Student: The target is a bacterial toxin 50 domain-containing protein, possibly just one domain: MRELSKKEVKIKYSKNEFNKLQKLDNKTKIRKIESVDSLESAKKFFLERVRPETINKMENGAITGVGYNGETYTIRDYSKMGDQPVTIDINGNGFSNNKIKFIKK

The starting binder is a nanobody: QVQLVESGGGLVQPGGSLRLSCVDSRSIISISNLNWYRQAPGKERELVAALPLSGSTHYADSVKGRFTISRDNAKNTVYLQMRDLKPEDTAVYYCNLVDIETLQLSPWGQGTQVTVSS

In silico complex, binder last:
């Protein structure tokens, strides 16, 4: 069994990270992350996983980025969410409308 | 009027080494995700190395094992250590950062030219 490269470990960790998150709403594709500052947590999650040059602000206020494996992350316009959890949508590279909701403790 | 200023480029023979520096006048590198890009003539700018706040680095396949990104928060400086340089590494090199507050890239600086030729 070959030792995984640093890049391969990062990619594998990202997939494992989603699968290890607690489910929300009885759906395997909707997960939650809880923290004291849920907005900061969502921003850090997004920035850690996207290629920085692909970050794009859409007209509807959502921010998108492309991951190192080609998946697309979309952080919804959190300035207009009120008390709703910040949501990151994940699509591509084996993800199909997967979601992470960032919940304030 | 905050700018990132790249330096340390030059002419080097194949197999040589250079260390690029990027100085941040606003002293915000300690709270930012940091990146190095390069652009060869007639080509698109490409990501070379990324150093997020978590410390989990990423490198383009073409430079993996030869280049190392690092930061020195006390000096407000980002480094790119380049070893075993090849002619295909010839490019203008740029640093930038992503501010966690705005999720936006910093403006591009002038860059620093690296030329690898025999």
């Amino acid at each position: 069994m070959r030792e995984l490269s640093k890049k391969e470990v990062k990619i594998k960790y990202s997939k494992n990270e989603f699968n290890k998150l607690q489910k929300l709403d009885n759906k395997t594709k909707i997960r939650k992350i809880e923290s004291v500052d849920s907005l900061e947590s969502a921003k850090k999650f997004f920035l850690e996983r996207v290629r920085p040059e692909t970050i794009n602000k859409m007209e509807n206020g959502a921010i998108t980025g492309v991951g190192y494996n080609g998946e697309t992350y979309t952080i919804r316009d959190y300035s207009k969410m009120g008390d709703q959890p910040v949501t990151i949508d994940i699509n591509g590279n084996g993800f199909s409308n997967n979601k992470i909701k960032f919940i304030k403790k | 009027q905050v700018q990132l200023v790249e330096s340390g480029g030059g002419l080097v023979q194949p197999g040589g080494s250079l260390r690029l520096s990027c100085v941040d006048s606003r002293s915000i590198i300690s709270i930012s995700n940091l990146n190095w890009y390069r652009q060869a003539p007639g080509k698109e700018r490409e990501l070379v190395a990324a150093l997020p706040l978590s410390g989990s680095t990423h490198y383009a396949d073409s430079v993996k094992g030869r280049f190392t990104i690092s930061r020195d928060n006390a000096k407000n400086t980002v480094y790119l250590q380049m070893r075993d340089l090849k002619p295909e590494d010839t490019a203008v090199y740029y640093c930038n950062l992503v501010d966690i507050e705005t999720l936006q890239l910093s403006p591009w600086g002038q860059g620093t030219q690296v030329t690898v030729s025999s």

Where do they meet?

Tutor: The binder's CDR3 loop lies against target Lys43, Leu47, Pro52 and Ile63, while CDR2 reaches target Glu48 and Tyr68. Framework Tyr37 hydrogen-bonds to target Glu53. Numbering is sequential along each chain. All structures and binding effects here are computed predictions, not laboratory measurements.

Student: What does the first round's change, Ile100Thr, do?

Tutor: It is expected to help and becomes the running best. Isoleucine touches target Lys44 and Leu47; the smaller, polar threonine keeps only Leu47. The binder shifts and gains contacts with target Lys10 and Glu53, which may explain the benefit.

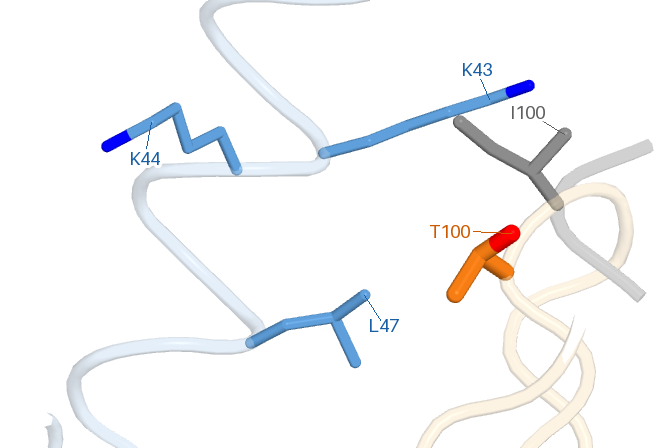
Ile100Thr, old side chain gray and new orange, with target Lys43, Lys44 and Leu47 in blue. Throughout, dashed lines are the polar contacts of just the one model drawn; some don't hold up in repeat predictions, and the text doesn't count them.

Student: And Glu101Asp?

Tutor: It is computed to be neutral, so Glu101 stays. The shorter aspartate gains a salt bridge to target Lys43, perhaps offset by repulsion from target Glu40 and a lost backbone hydrogen bond to target Tyr78.

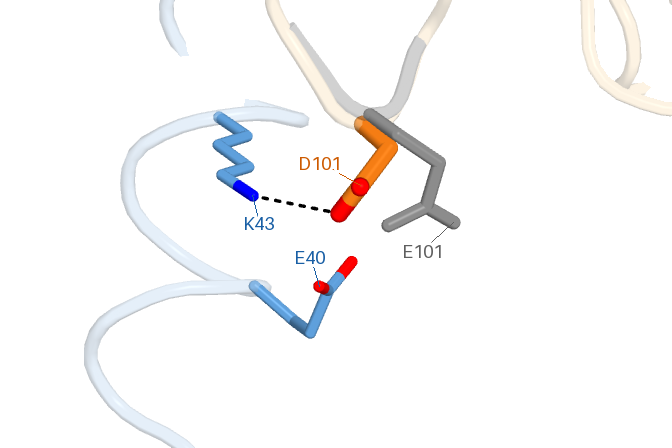
Glu101Asp with target Glu40 and Lys43.

Student: What about His58Val, Val98Phe and Thr102Gly?

Tutor: That design is far inferior by the score. In a different pose, position 58 trades target Lys10 for Glu53, position 98 trades target Pro52 for Ile63, and the Gly102 backbone bonds to target Tyr78. Phenylalanine may be too bulky, but no change is isolated.

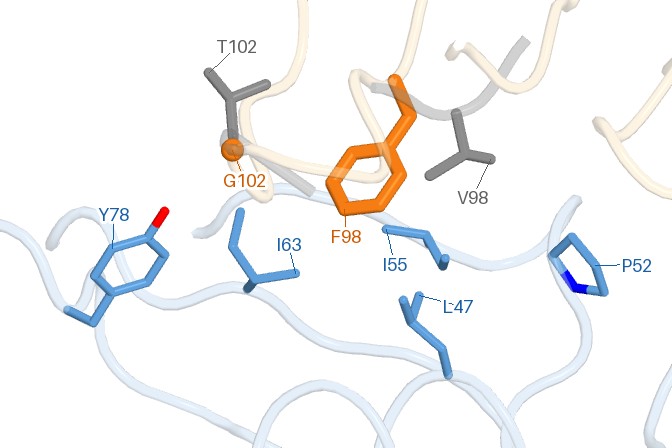
Val98Phe and Thr102Gly with target Pro52, Ile55, Ile63 and Tyr78.

Student: Pro52Lys, His58Tyr and Glu101Arg?

Tutor: Together they are computed to be favorable, and all carry forward. Where proline makes no steady contact, Lys52 lies against target Glu48 and hydrogen-bonds to target Tyr68 and the backbones of Leu47 and Val50. Its amino group suits such oxygen partners.

As the pose shifts, position 58 leaves target Lys10 for Tyr68, and binder Ser54 and Ser56 bond to target Glu48. Arg101 keeps just the backbone bond to target Lys43. The CDR2 network plausibly drives the gain, though credit belongs to the set.

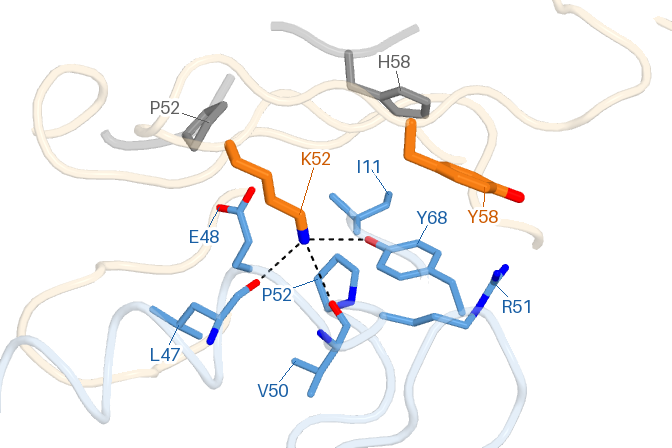
Pro52Lys and His58Tyr with target Leu47, Glu48, Val50 and Tyr68.

Student: How does Leu51His fare?

Tutor: It is level by the score and is not kept. Neither residue steadily touches the target.

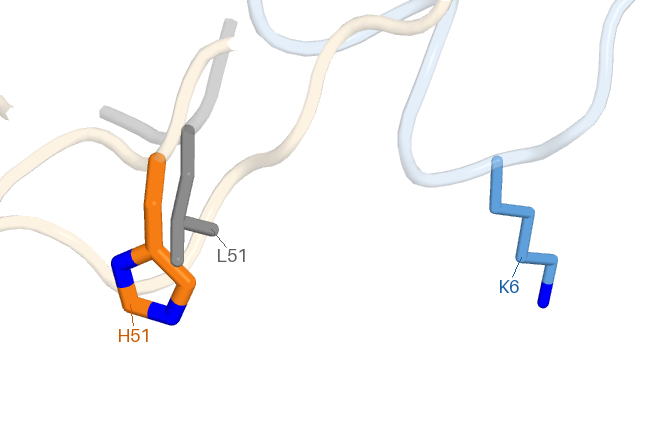
Leu51His with target Lys6.

Student: Gly55Glu, Tyr59Asn and Leu103Phe?

Tutor: They are expected to make little difference, so the running best stands. Positions 55 and 59 stay out of contact. The larger Phe103 adds target Phe46 to leucine's partners, while target Leu47 gains a hydrogen bond from binder Asn33 but loses touch with Val98.

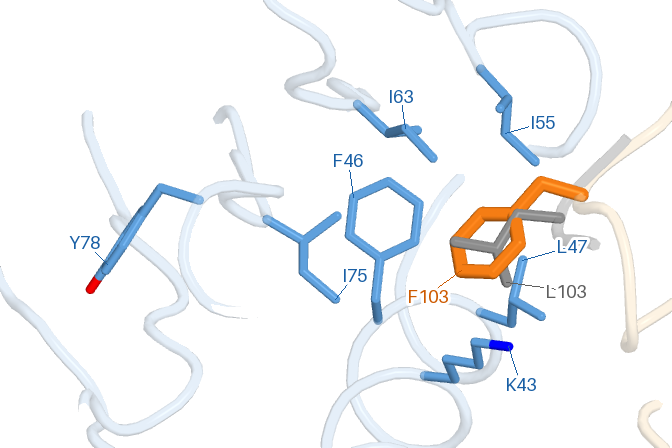
Leu103Phe with target Lys43, Phe46, Leu47 and Ile63.

Student: What happens with Lys52Trp?

Tutor: It roughly ties by the score, and lysine stays. Tryptophan keeps the bond to target Leu47 and covers Val9 and Ile11, while binder Thr57 pairs with the target backbone at Lys7 and Val9. That may compensate for lost bonds to target Glu48, Val50 and Tyr68.

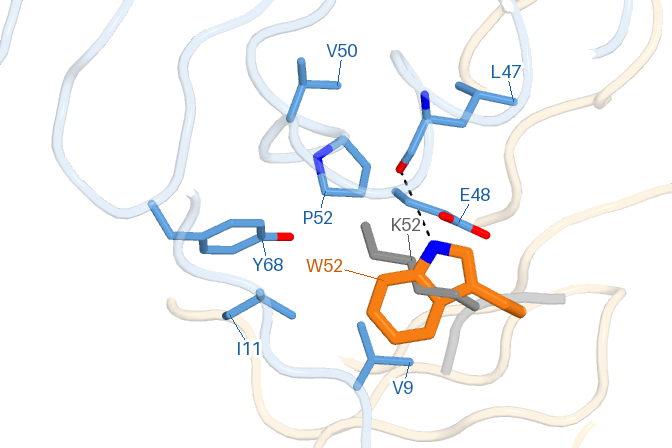
Lys52Trp with target Val9, Ile11, Leu47 and Glu48.

Student: Asn33Ser with Val98Pro?

Tutor: This pair is expected to hurt badly. Position 33 loses its faint touch on target Leu47, position 98 loses target Ile55, and hydrogen bonds from binder Tyr37 and Ser56 disappear. Proline might distort the base of CDR3, though serine could contribute.

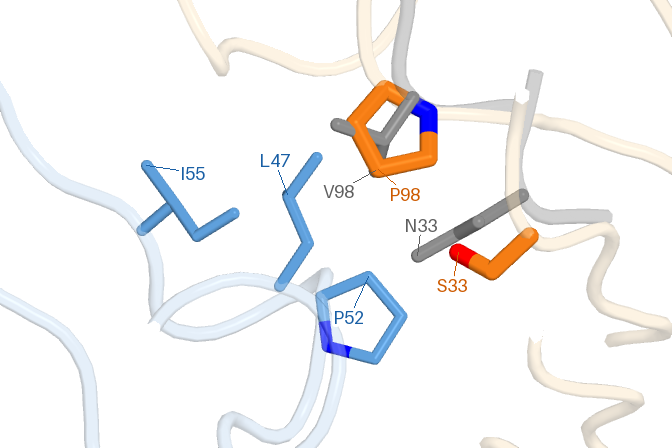
Val98Pro and Asn33Ser with target Leu47, Pro52 and Ile55.

Student: Asn35Glu, Leu103Met and Leu105Tyr?

Tutor: They are computed to be strongly unfavorable. Position 35 still touches target Pro52, Met103 adds target Phe46, and Tyr105 adds bonds to the target backbone at Pro52 and Glu53. However, binder Tyr37 loses its bonds to target Glu53, and Val98 leaves target Ile55. New contacts may be displacing more valuable ones.

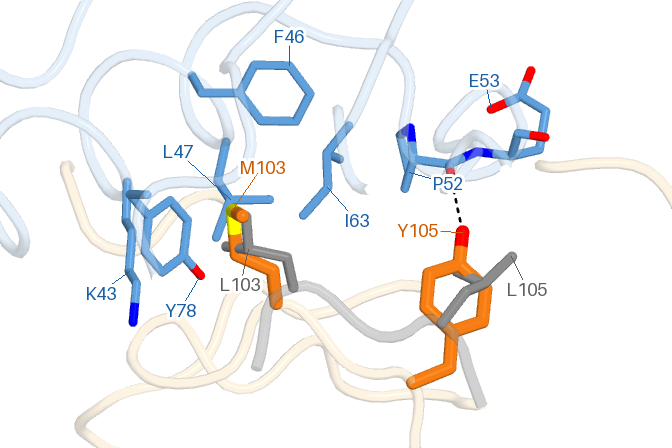
Leu103Met and Leu105Tyr with target Phe46, Pro52 and Glu53.

Student: And Ser56Phe?

Tutor: It is inferior by the score. Phenylalanine keeps contact with target Ile11 but replaces a hydrogen bond to target Glu48 with a nonpolar ring, probably a poorer partner for a carboxylate.

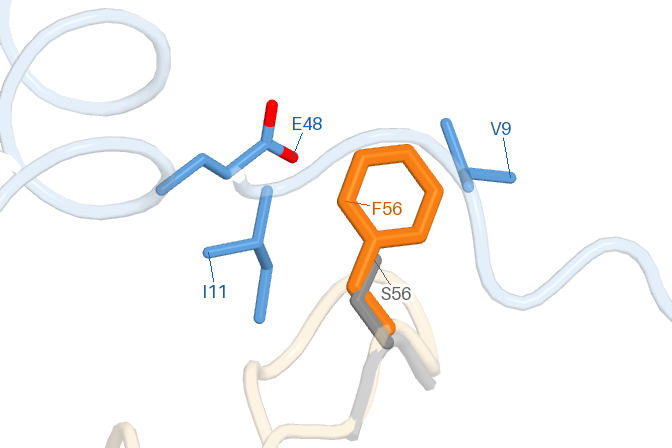
Ser56Phe with target Ile11 and Glu48.

Student: What does Ala50Thr do?

Tutor: It is expected to hurt. Alanine only grazes target Tyr68, and threonine target Pro52, but binder Lys52 loses its bonds to target Val50 and Tyr68. The added bulk seems to disturb a neighbor.

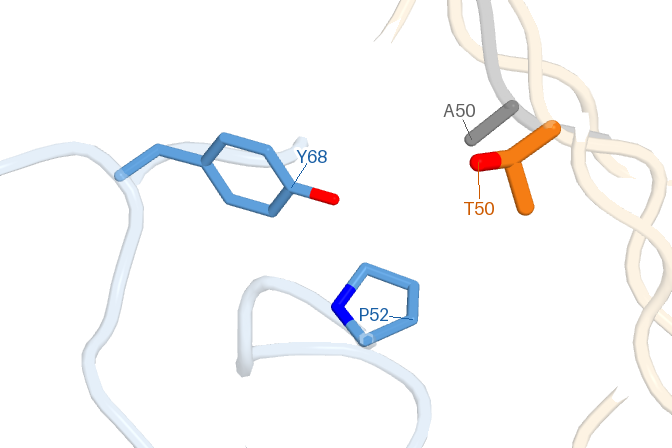
Ala50Thr with target Pro52 and Tyr68.

Student: Ser54Met, Tyr58Thr and Val98Ile?

Tutor: By the score, the result is greatly inferior. Position 54 loses its bond to target Glu48, position 58 swaps target Tyr68 for the Val9 backbone, and position 98 swaps target Leu47 for Pro52. Binder Lys52 also loses bonds as the pose moves, suggesting that the CDR2 network unravels.

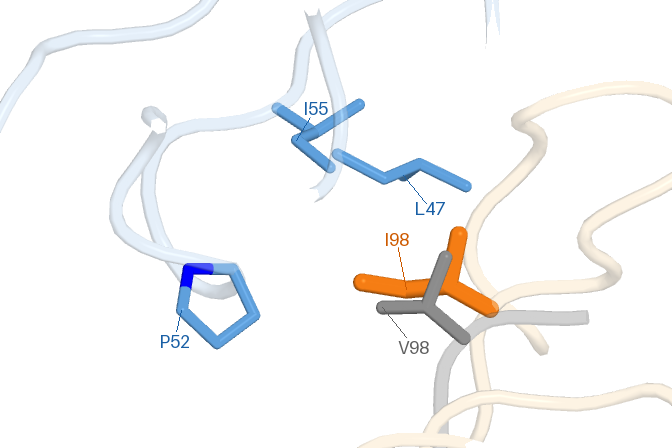
Val98Ile with target Leu47, Pro52 and Ile55.

Student: How about Lys52Arg?

Tutor: It is computed to be unfavorable. Arginine bonds to the backbone of target Glu48 in place of lysine's three partners, and binder Ser54, Ser56 and Tyr58 lose interactions. Positive charge alone appears insufficient; the broader tip may fit poorly.

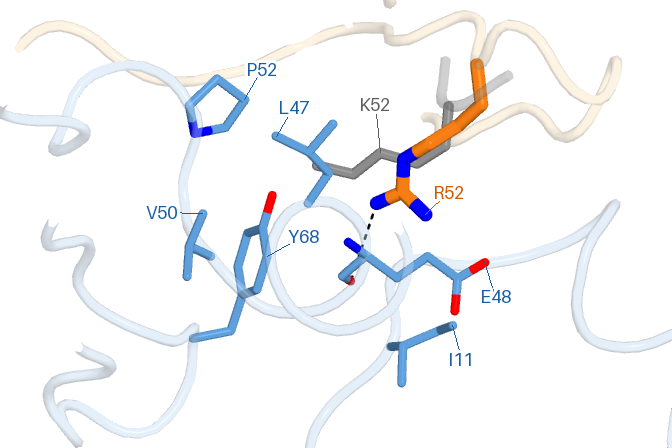
Lys52Arg with target Leu47, Glu48, Val50 and Tyr68.

Student: Leu34Pro and Arg101Ala?

Tutor: They are computed to be neutral and are not adopted. Position 34 has no steady contact either way, and position 101 holds target Lys43 through its backbone, which alanine also offers.

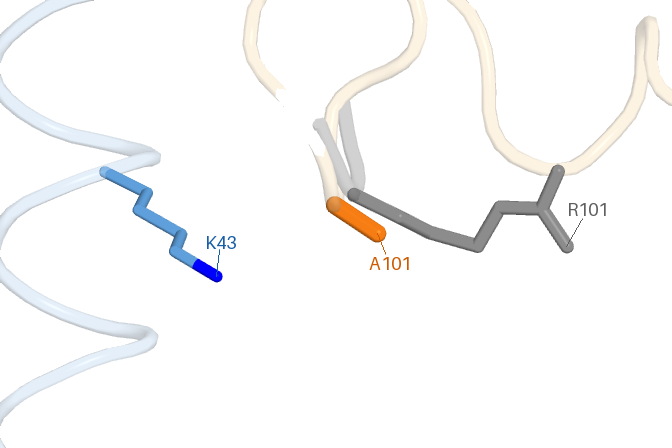
Arg101Ala with target Lys43.

Student: Asp99Ser and Leu105Gln?

Tutor: This design is superior by the score and becomes the running best. Gln105 keeps leucine's contact with target Pro52, and its amide adds a bond to that backbone. Ser99 brushes target Leu47, where aspartate has no steady contact. Binder Asn33 gains a bond to target Leu47, Thr100 takes over the bond to target Lys43, and Tyr37 loses one to target Glu53. Either change could be responsible.

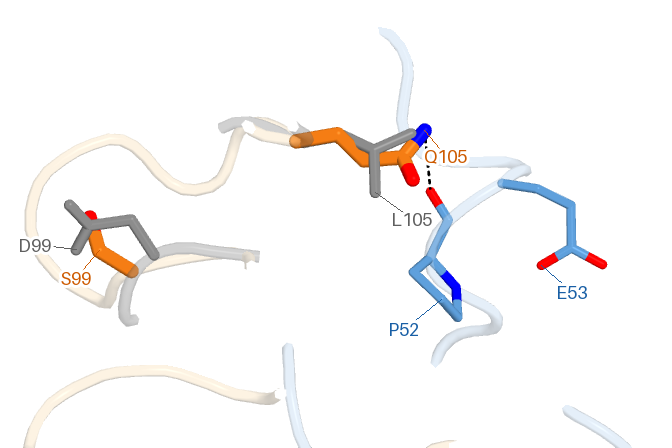
Leu105Gln and Asp99Ser with target Pro52 and Glu53.

Student: Lys52Phe, Tyr58His and Thr100Glu?

Tutor: They are expected to hurt considerably. Phe52 makes none of lysine's hydrogen bonds, position 58 leaves target Arg51 and Tyr68 for Ile11, and Glu100 loses the bond to target Lys43 while approaching the like charge of target Glu40. Each could contribute.

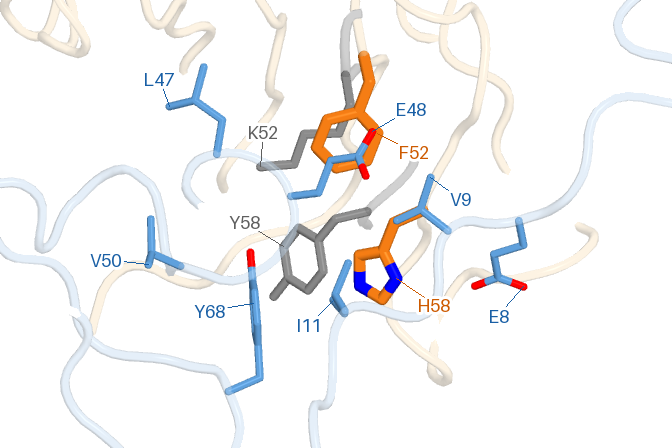
Lys52Phe and Tyr58His with target Ile11, Glu48 and Tyr68.

Student: Ser54Phe, Val98Pro and Leu103Glu?

Tutor: The combination is computed to be highly unfavorable. No reliable pose emerges, so the new contacts are unknown. It probably sacrifices serine's bond to target Glu48 and puts a charge against the hydrophobic target residues Leu47, Ile63 and Ile75.

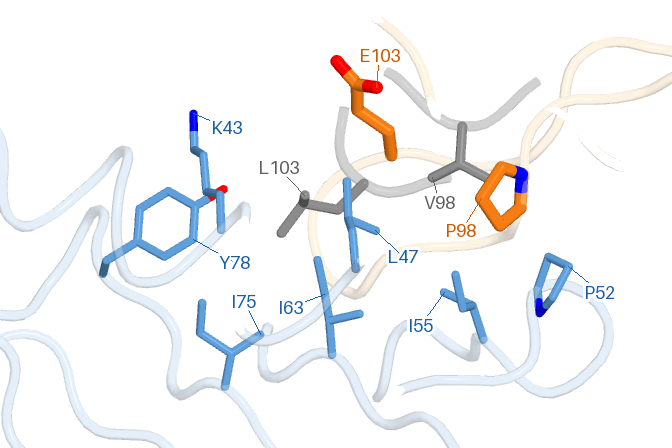
Leu103Glu and Val98Pro laid onto the earlier pose, with target Leu47, Ile55 and Ile63.

Student: Arg101Gly, Gln104Leu and Gln105Ala?

Tutor: That variant is far inferior by the score and cannot be placed with confidence. In the running best, positions 101 and 104 only skim the target, while Gln105 bonds to target Pro52. Losing that bond or loosening the loop with glycine might matter.

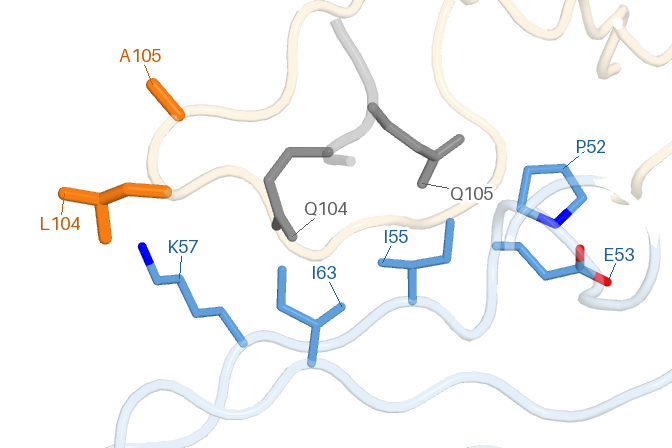
Gln104Leu and Gln105Ala laid onto the earlier pose, with target Pro52, Ile55 and Lys57.

Student: And Lys52Asp with Tyr58Phe?

Tutor: They are expected to hurt severely, and the pose is uncertain. Aspartate would replace lysine's hydrogen bonds with a negative charge near target Glu48, and phenylalanine lacks the hydroxyl for bonding to target Arg51.

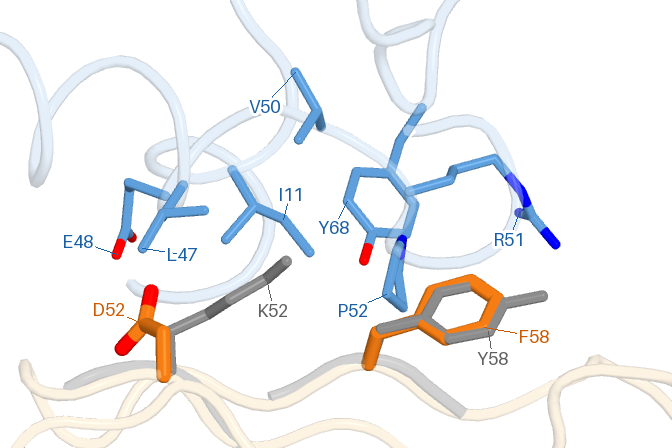
Lys52Asp and Tyr58Phe laid onto the earlier pose, with target Glu48, Arg51 and Tyr68.

Student: Which design is best overall?

Tutor: The one carrying Pro52Lys, His58Tyr, Asp99Ser, Ile100Thr, Glu101Arg and Leu105Gln. It is far superior to the start by the score, with a confidently predicted interface. Its sequence is: QVQLVESGGGLVQPGGSLRLSCVDSRSIISISNLNWYRQAPGKERELVAALKLSGSTYYADSVKGRFTISRDNAKNTVYLQMRDLKPEDTAVYYCNLVSTRTLQQSPWGQGTQVTVSS

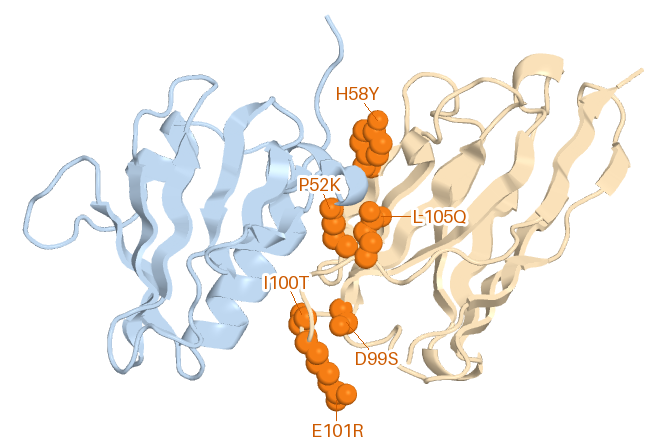
The final complex, target pale blue and binder pale orange, with changed side chains as orange spheres.

Student: What does this target want from a binder?

Tutor: In CDR2, the predictions favor a hydrogen-bond network: Lys52 reaching the target backbone, small hydroxyl side chains at 54 and 56 for target Glu48, and Tyr58 against target Arg51 and Tyr68. Tryptophan is tolerated at 52.

In CDR3, they favor compact Val98 and a hydrophobic residue at 103 on the patch around target Leu47, with threonine at 100. Gln105 and framework Tyr37 supply bonds to the target backbone at Pro52 and Glu53.

They disfavor arginine at 52, threonine at 50 and phenylalanine at 56. Replacing Val98 or placing acids at 52, 100 or 103 also looks costly, though that evidence comes only from combined changes.